The target was large ribosomal subunit protein eL19 from a Euryarchaeota archaeon, possibly just one domain of it.

Target sequence: MRADRAKELVAEIYGVGVSRVRIRPNHLGEVEEAMTKDDLRSLVERGAIDILPKRSPSRYRARYLHKQKRKGRRRGFGSRKGTPGARLRPKLAWIFKIRAIRRFLKVLRDEGKITPREYRRIYSLAKGGHVRSKRHVLEIVEEMRR

Starting minibinder: DEEEEREDKRLELAEIAQDIEEAQSMLREVRADGDGEENREIIEMIETLLSLLKEDYREVAEELRAQ

Backbone model:
């Protein structure tokens, strides 16, 4: 049978698109000698006719998403670990928290409610991340005074 | 005791100066990344932090100078 007809039959037998059926040029004579669907199945099994891999939807999806991202239509995609904004926002929140705690310590020192030595100790603890809140400062002061 | 307080203030100044340098580095990094809405918000946060740190630095420096 003709090669174009053989392609159509193979596509029908295997339930694939005709564009995925390839007849190897060095086996074209064998394909043209085929008379039955079983002959065609044998040729596919022997590698004279290839069934190409289905084109991956993820490749199309990846190209589509890349194009949309370049146009700015897929913005606001959650926090991204690689961007400066994503890396810095938690760090900034931490620094603001530490500054709030240290300002509170200054108020306590200036009002005479803690000594300068207590101030320095807790100031260092806050830098090391051992102070959770302004309330925790008061707990630490109580512990130091025992 | 007076000497200890002066040393504590010198250490505090050094730590504030380090925090200022770090904040300035972060500001440069975000500005280099672009001017998207998220980056603009981050820039404002860093500029606010720098203002607070510089005020803190000035206060401690004045305390040390007054001693």
């Amino acid at each position: 049978m003709r090669a174009d007809r053989a392609k159509e039959l193979v596509a029908e037998i295997y339930g694939v698109g005709v564009s995925r059926v390839r007849i190897r040029p060095n086996h074209l004579g064998e394909v043209e000698e085929a008379m039955t669907k079983d002959d065609l199945r044998s040729l596919v099994e022997r590698g004279a006719i290839d069934i190409l891999p289905k084109r991956s939807p993820s490749r199309y999806r990846a190209r589509y998403l890349h194009k949309q991202k370049r146009k700015g239509r897929r913005r606001g995609f959650g926090s991204r670990k690689g961007t400066p904004g994503a890396r810095l926002r938690p760090k900034l929140a931490w620094i603001f928290k530490i500054r709030a705690i240290r300002r509170f310590l200054k108020v306590l020192r200036d009002e005479g409610k803690i000594t300068p030595r207590e101030y320095r100790r807790i100031y260092s603890l806050a830098k090391g991340g051992h102070v959770r809140s302004k309330r925790h400062v008061l707990e630490i002061v109580e512990e130091m005074r025992r | 005791d007076e000497e200890e307080e002066r040393e504590d203030k010198r250490l505090e100044l050094a730590e504030i100066a380090q925090d200022i340098e770090e904040a300035q580095s972060m500001l440069r990094e975000v500005r280099a990344d672009g001017d998207g809405e998220e980056n603009r918000e981050i820039i404002e946060m860093i500029e606010t932090l720098l203002s607070l740190l510089k005020e803190d630095y000035r206060e401690v420096a004045e305390e040390l100078r007054a001693q």

All structures and binding effects described here were inferred by computation, not observed in experiments.

## Variant 1: Q18E

Gln18, on the binder's first helix, had no consistent contact with the target. With Q18E, the design ranked about level with the starting one, which remained the incumbent. Glutamate found no lasting partner either, so the added negative charge apparently had nothing to act on.

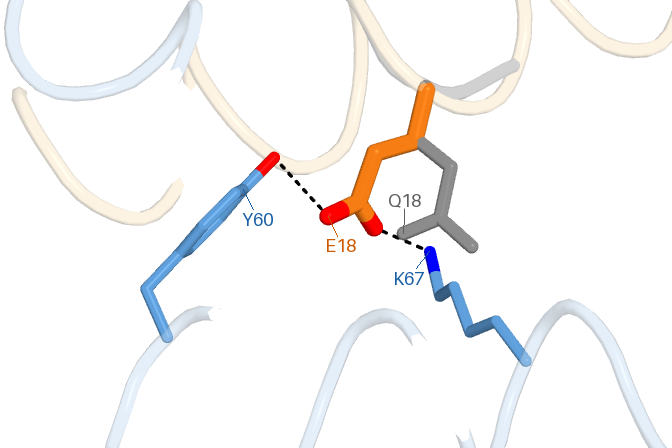
Q18E with target Tyr60 and Lys67, showing the old side chain in gray, the new one in orange and target residues in blue. In every panel, a dashed line is a polar contact in that particular model; only those that persist from model to model count as bonds in the text.

## Variant 2: L49S

Leu49, on the binder's second helix, lay against target Ile95 and Phe96. L49S weakened the modelled interaction and was dropped. The variant could not be placed reliably on the target. Serine is small and polar, and probably could not cover the hydrophobic surface that leucine had buried.

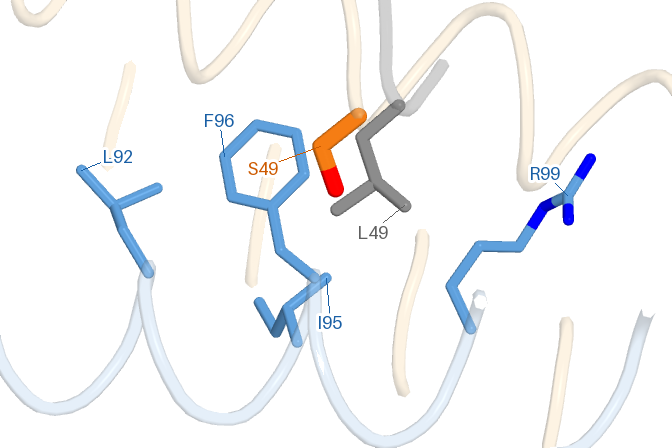
L49S with target Leu92, Ile95, Phe96 and Arg99.

## Variant 3: I42D

The binder's Ile42, earlier on the second helix, rested on target Gly85, Arg89 and Leu92. The I42D variant ranked far worse than the incumbent, and its position on the target was uncertain. Although a nearby arginine might seem to invite an acid, the cost of burying a charge against glycine and leucine likely outweighed any attraction.

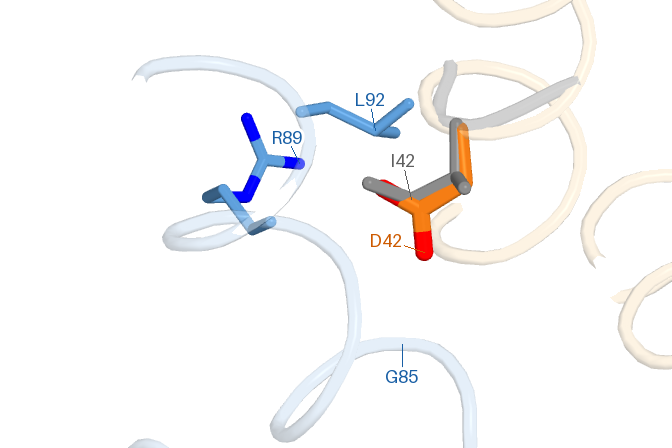
I42D overlaid on the incumbent's pose, with target Gly85, Arg89 and Leu92.

## Variant 4: I42V

I42V took one carbon from the same isoleucine, the binder's contact with target Gly85, Arg89 and Leu92. The modelled interaction was essentially unchanged, and the incumbent stayed. Valine still reached Gly85 and Arg89 but not Leu92, suggesting that a compact nonpolar side chain was enough here.

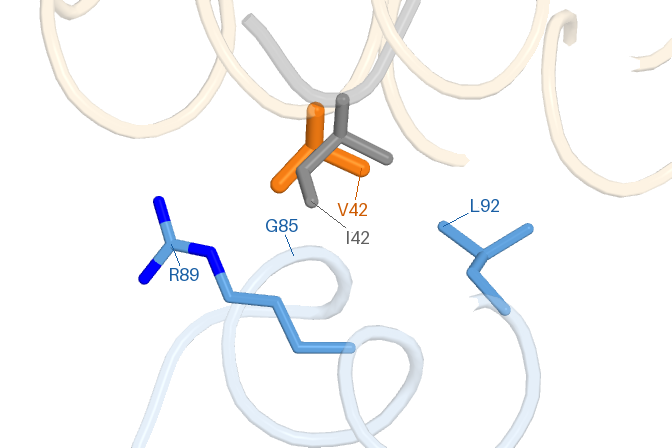
I42V with target Gly85, Arg89 and Leu92.

## Variant 5: L52G

Leu52, on the binder's second helix, leaned against target Phe96. With L52G the modelled interaction got stronger, and this variant became the incumbent.

The backbone of Gly52 formed a hydrogen bond with target Arg99, and binder Asp19 gained a salt bridge to target Arg102. Binder Thr48 left Phe96, binder Glu12 lost its bridge to target Lys106, and binder Glu63 no longer sat close to the like-charged target Asp110. Glycine usually destabilizes a helix, but removing the side chain may have let Arg99 reach the backbone and the binder settle more favorably.

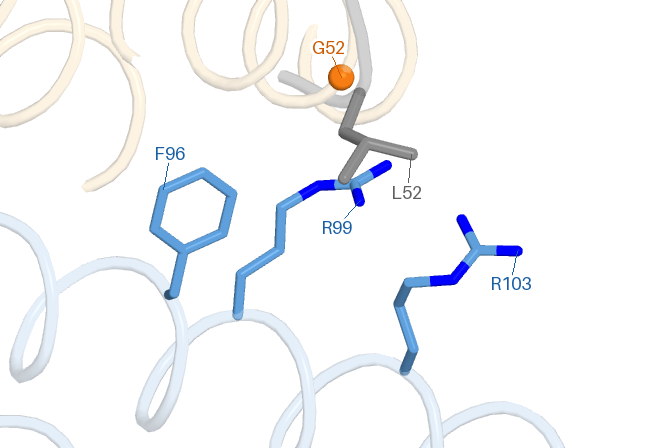
L52G with target Phe96, Arg99 and Arg103.

## Variant 6: D8E + I42W

In the incumbent, Asp8 on the binder's first helix lay against target Arg120 and formed a salt bridge with it, while binder Ile42 touched target Gly85. D8E + I42W ranked worse and was set aside.

Glu8 kept the contact with Arg120 but lost the bridge. Trp42 spread across target Gly85, Arg89 and Leu92, and binder Val30 met target Leu88, while binder Glu22 left target Lys91. The wider nonpolar contact brought no net benefit. The lost bridge or the bulky ring could have been responsible, but the two edits could not be separated.

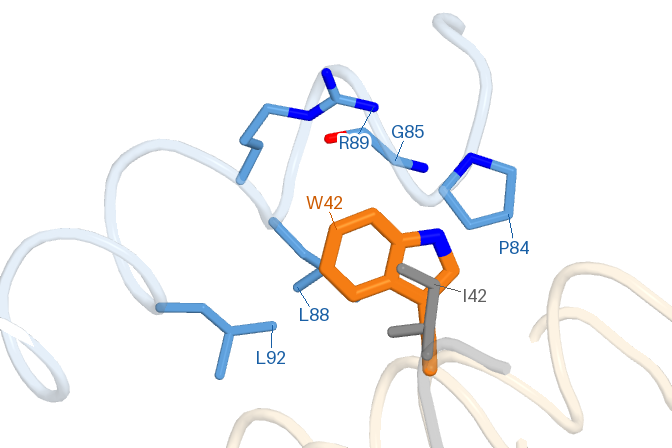
I42W with target Pro84, Gly85, Leu88, Arg89 and Leu92.

## Variant 7: Q18G

The binder's Gln18 only grazed target Lys127 in the incumbent. Q18G left the ranking much as it was and was not kept. Gly18 made no regular contact with the target. Together with Q18E, this suggested that the side chain here contributed little to the interface.

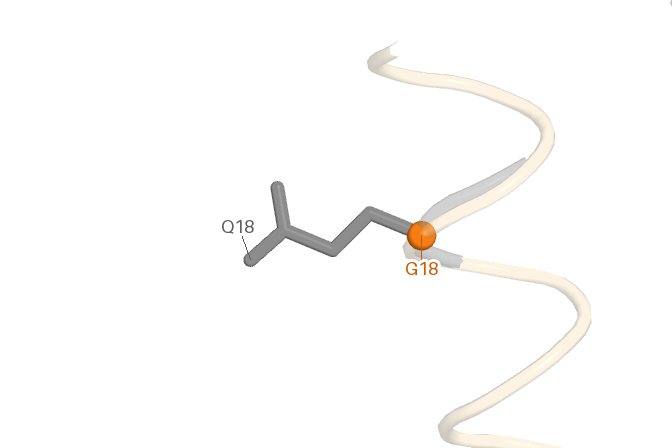
Q18G, with no target residue close enough to be drawn.

## Variant 8: L53R

Leu53, on the binder's second helix, made only light contact with target Arg99. L53R made the modelled interaction far weaker, and no dependable binding arrangement emerged. The light contact alone did not explain so large a loss. A positive charge beside target Arg99 and Arg102 was probably repelled, and leucine may also have helped hold the binder's helices together.

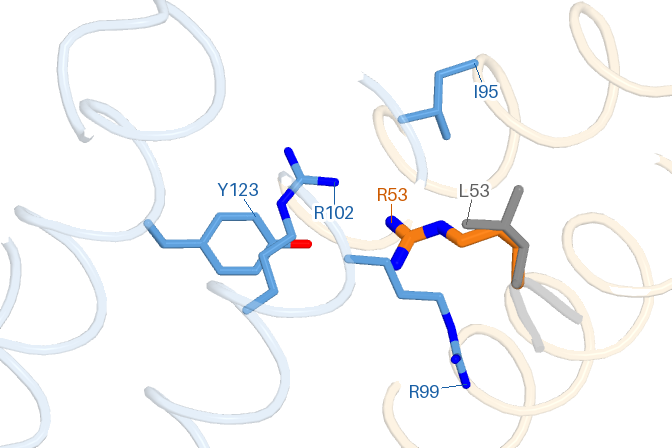
L53R overlaid on the incumbent's pose, with target Ile95, Arg99, Arg102 and Tyr123.

## Variant 9: E12R + D33E

On the binder's first helix, Glu12 hydrogen-bonded to target Tyr119 and lay against Tyr123, while Asp33 touched target Pro84 at the other end of the interface. E12R + D33E ranked far below the incumbent, and the complex could not be modelled with confidence. Reversing a charge near target Lys106 and Arg109 was the more obvious suspect, but neither edit was tried alone.

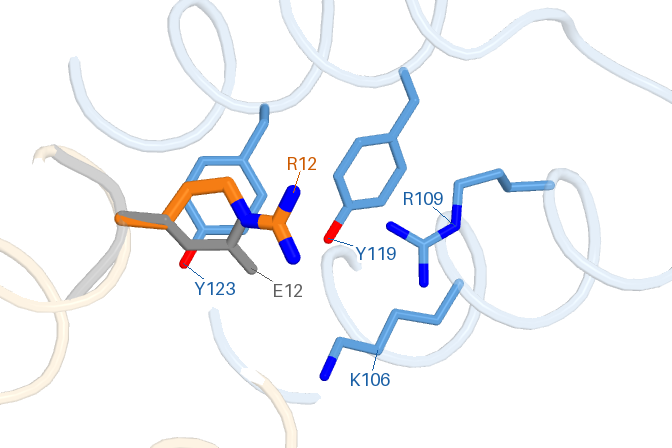
E12R overlaid on the incumbent's pose, with target Lys106, Arg109, Tyr119 and Tyr123.

## Variant 10: I42Y + L49Y

Tyrosines replaced binder Ile42, which touched target Gly85, and binder Leu49, which covered target Ile95 and Phe96. The modelled interaction got much weaker with I42Y + L49Y, leaving the binder without a well-defined placement. Large rings with polar tips may have fitted poorly where compact aliphatic side chains had sat, though each edit's share was unknown.

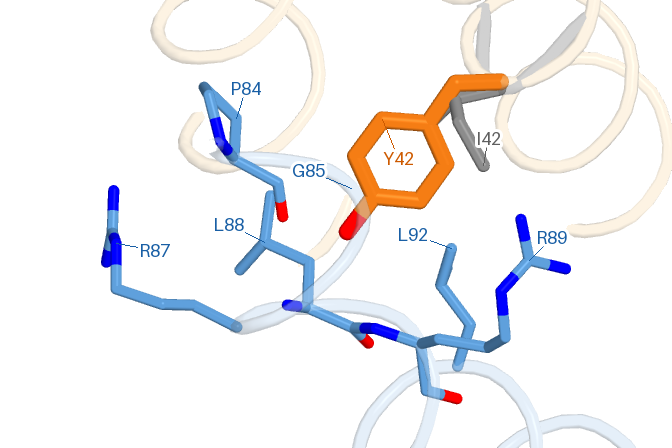
I42Y overlaid on the incumbent's pose, with target Gly85, Leu88, Arg89 and Leu92 among the surrounding residues.

## Variant 11: L53Y + D56N

Binder Leu53 brushed target Arg99, and Asp56, one turn further along, formed salt bridges with target Arg99 and Arg103. L53Y + D56N ranked worse, so the incumbent stood.

Tyr53 just reached target Ile95, and the neutral Asn56 hydrogen-bonded to target Lys106 in place of the bridges. Binder Ile42 gained contact with target Leu92, but binder Gly52, Glu63 and Glu22 lost their links to target Arg99, Arg109 and Lys91, respectively. Removing the charge that anchored the arginines plausibly hurt, although the tyrosine could also have contributed.

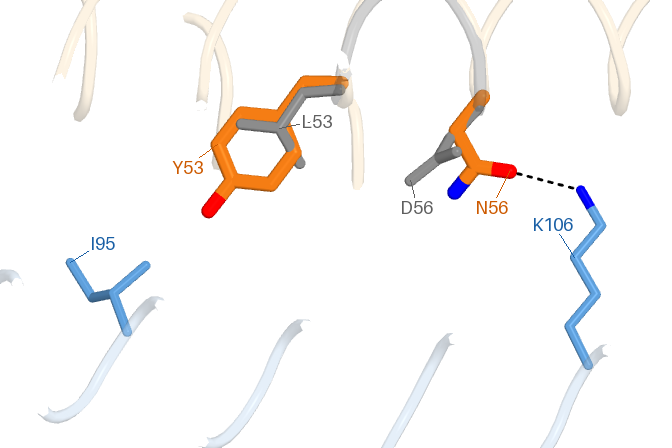
L53Y + D56N with target Ile95 and Lys106.

## Variant 12: M26A + G52Y

Met26, on the binder's first helix, nestled among target Leu88, Lys91 and Leu92, and the backbone of binder Gly52 bonded to target Arg99. M26A + G52Y gave a far weaker modelled interaction and no trustworthy placement. Alanine probably left a gap in the hydrophobic contact, while tyrosine may have blocked the approach of Arg99. Either could have accounted for the loss.

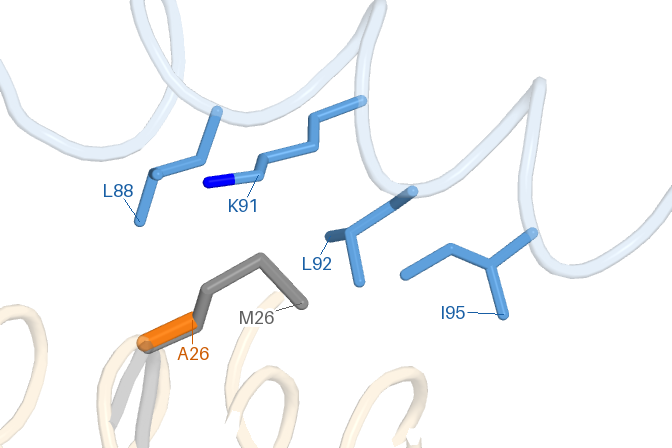
M26A overlaid on the incumbent's pose, with target Leu88, Lys91, Leu92 and Ile95.

## Variant 13: I46R

Ile46, on the binder's second helix, sat against target Leu92. I46R ranked far worse, and how the variant would dock was unclear. Arginine likely forced a long, charged side chain into a nonpolar site, with the like-charged target Arg89 nearby.

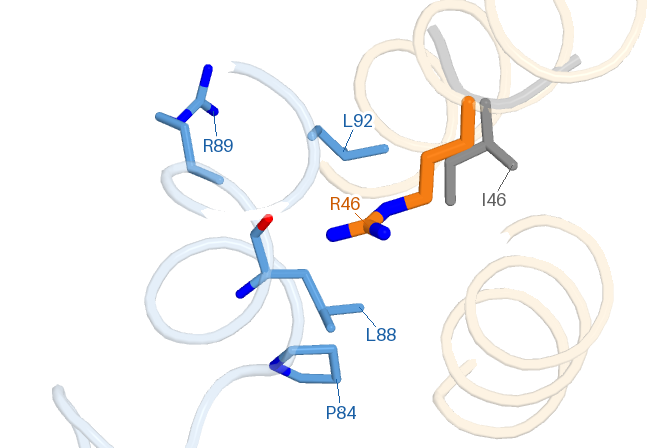
I46R overlaid on the incumbent's pose, with target Pro84, Leu88, Arg89 and Leu92.

## Variant 14: E63K

Near the end of the binder's second helix, Glu63 formed a salt bridge with target Arg109. The modelled interaction weakened greatly with E63K.

Lys63 found no stable partner, and contacts changed well beyond the edit. Binder Asp56 and Asp19 lost bridges to target Arg103 and Lys127, and binder Glu12 traded its hydrogen bond with target Tyr119 for a bridge to Lys106. Binder Glu4 and Asp8 gained contacts with target Arg120 and Tyr119, respectively. Repulsion between the lysine and this basic surface may have disturbed the wider charge network.

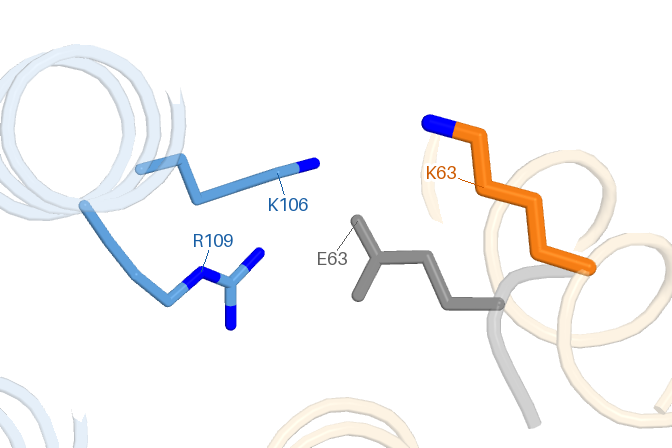
E63K with target Lys106 and Arg109.

## Variant 15: L49N

L49N put an amide in place of binder Leu49, the partner of target Ile95 and Phe96. It ranked far worse and yielded no convincing bound arrangement. Asparagine is close to leucine in size, so this result, alongside L49S, pointed to a need for nonpolar character as well as volume.

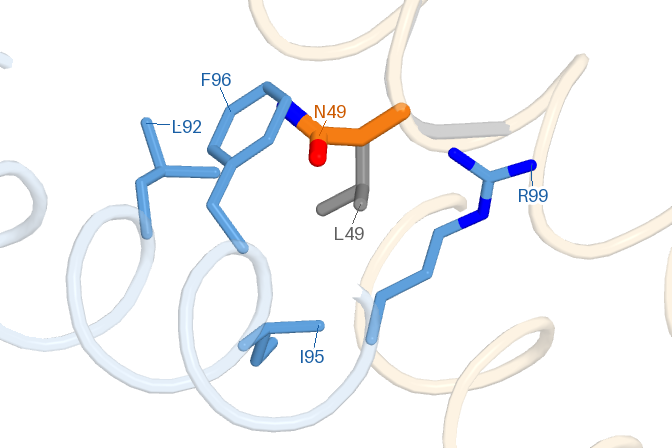
L49N overlaid on the incumbent's pose, with target Leu92, Ile95, Phe96 and Arg99.

## Variant 16: L11E + E15D

On the binder's first helix, Leu11 had no persistent target contact, and Glu15 formed a salt bridge with target Arg102. With L11E + E15D the modelled interaction got far stronger, and the variant took over as incumbent, carrying L52G with it.

Glu11 lay against target Tyr123 and bridged to Lys127. The shorter Asp15 tucked against target Arg102 and Lys127, bridged to both and hydrogen-bonded to Tyr123. Binder Glu12 moved from target Tyr119 and Tyr123 to a bridge with Lys106, and binder Glu4 bridged to target Arg120, while binder Asp19 gave up Lys127. The acids seemed to complement this cluster of basic and hydroxyl groups closely, though the gain could be credited only to the pair.

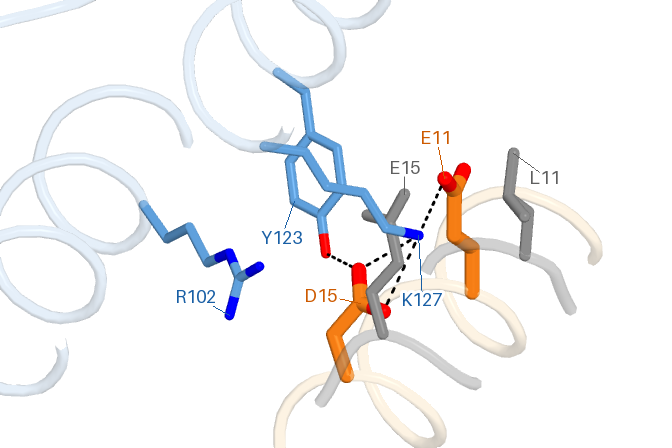
L11E + E15D with target Arg102, Tyr123 and Lys127.

## Variant 17: D8E + L49W

Binder Asp8 now touched target Tyr119 and Arg120, bridging to the latter, and binder Leu49 still covered target Ile95 and Phe96. D8E + L49W ranked far worse and was discarded.

The binder shifted on the target. Glu8 kept the Arg120 bridge but left Tyr119, Trp49 reached target Arg99 as well as Ile95 and Phe96, and binder Met45 and Thr48 met Phe96. However, binder Glu11 lost target Tyr123 and Lys127, and binder Glu4 lost its bridge to Arg120. Tryptophan may have levered the first helix away from its partners, but D8E could also have played a part.

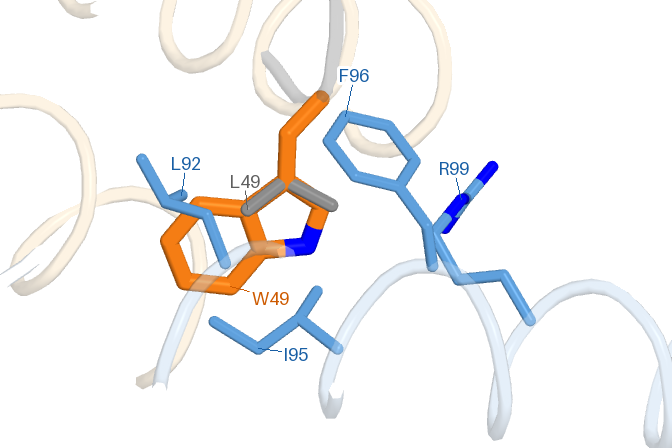
L49W with target Leu92, Ile95, Phe96 and Arg99.

## Variant 18: E11A + D15P

Binder Glu11 and Asp15 together engaged target Arg102, Tyr123 and Lys127. E11A + D15P left the modelled interaction far weaker, and the incumbent was retained.

The binder moved, Ala11 had no sustained contact, and Pro15 merely rested against Lys127. Binder Glu12 swung from target Lys106 back to Tyr119 and Tyr123, and binder Glu4 lost its bridge to target Arg120. Losing both carboxylates was a likely cause, although proline may also have distorted the helix.

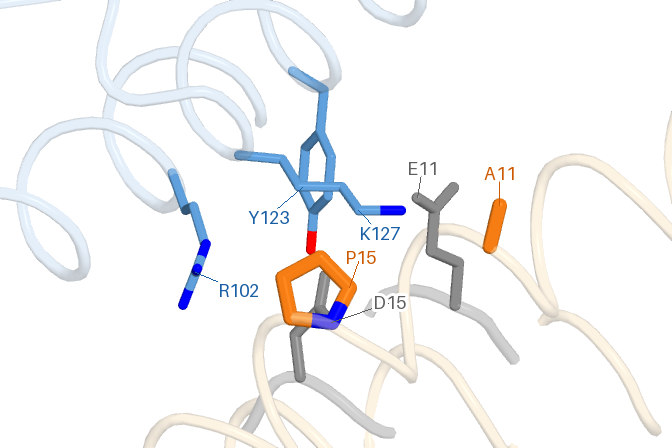
E11A + D15P with target Arg102, Tyr123 and Lys127.

## The final design

The best design was variant 16, which differed from the start by L11E + E15D + L52G. It ranked far better than the starting binder, and its interface was predicted with confidence.

Final sequence: DEEEEREDKREELADIAQDIEEAQSMLREVRADGDGEENREIIEMIETLLSGLKEDYREVAEELRAQ

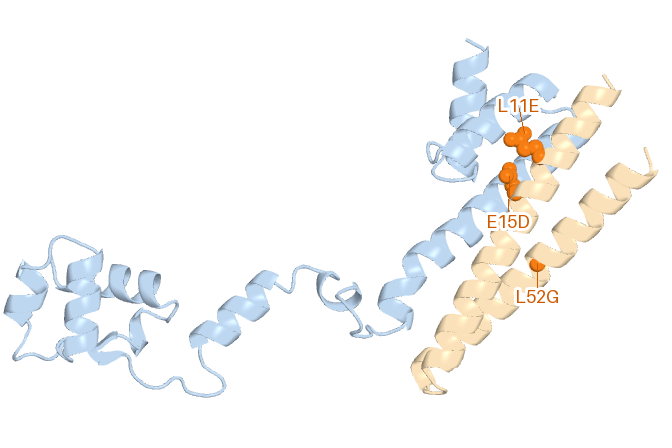
The final complex, with the target in pale blue, the binder in pale orange and the side chains that differ from the start as orange spheres.

## What the target wants from a binder

The predictions favored a compact hydrophobic patch flanked by acids. Binder Met26, Ile42, Ile46 and Leu49 covered the target surface formed by Gly85, Leu88, Leu92, Ile95 and Phe96. Moderately sized nonpolar side chains suited this patch, with valine tolerated at position 42. Polar or charged replacements at 42, 46 and 49 ranked worse. So did large aromatics at 42 and 49 and alanine at 26, though these were tried only alongside other edits.

The target's basic surface favored carboxylates. The largest predicted gain came from binder Glu11 and Asp15 together, facing target Arg102, Tyr123 and Lys127. Binder Glu4 and Asp8 paired with target Arg120, Glu12 with Lys106, Asp19 with Arg102, and Asp56 with Arg99 and Arg103. At the other end, binder Glu29 and Glu41 paired with target Arg87 and Arg89. Near target Arg99, the predictions preferred glycine to leucine at binder position 52 and favored keeping Leu53, while position 18 was indifferent to the edits tried.

The clearest thing to avoid was added positive charge: every variant that introduced arginine or lysine, at binder position 12, 46, 53 or 63, ranked far worse. The predictions also disfavored variants that gave up established salt bridges, even when they gained contacts elsewhere.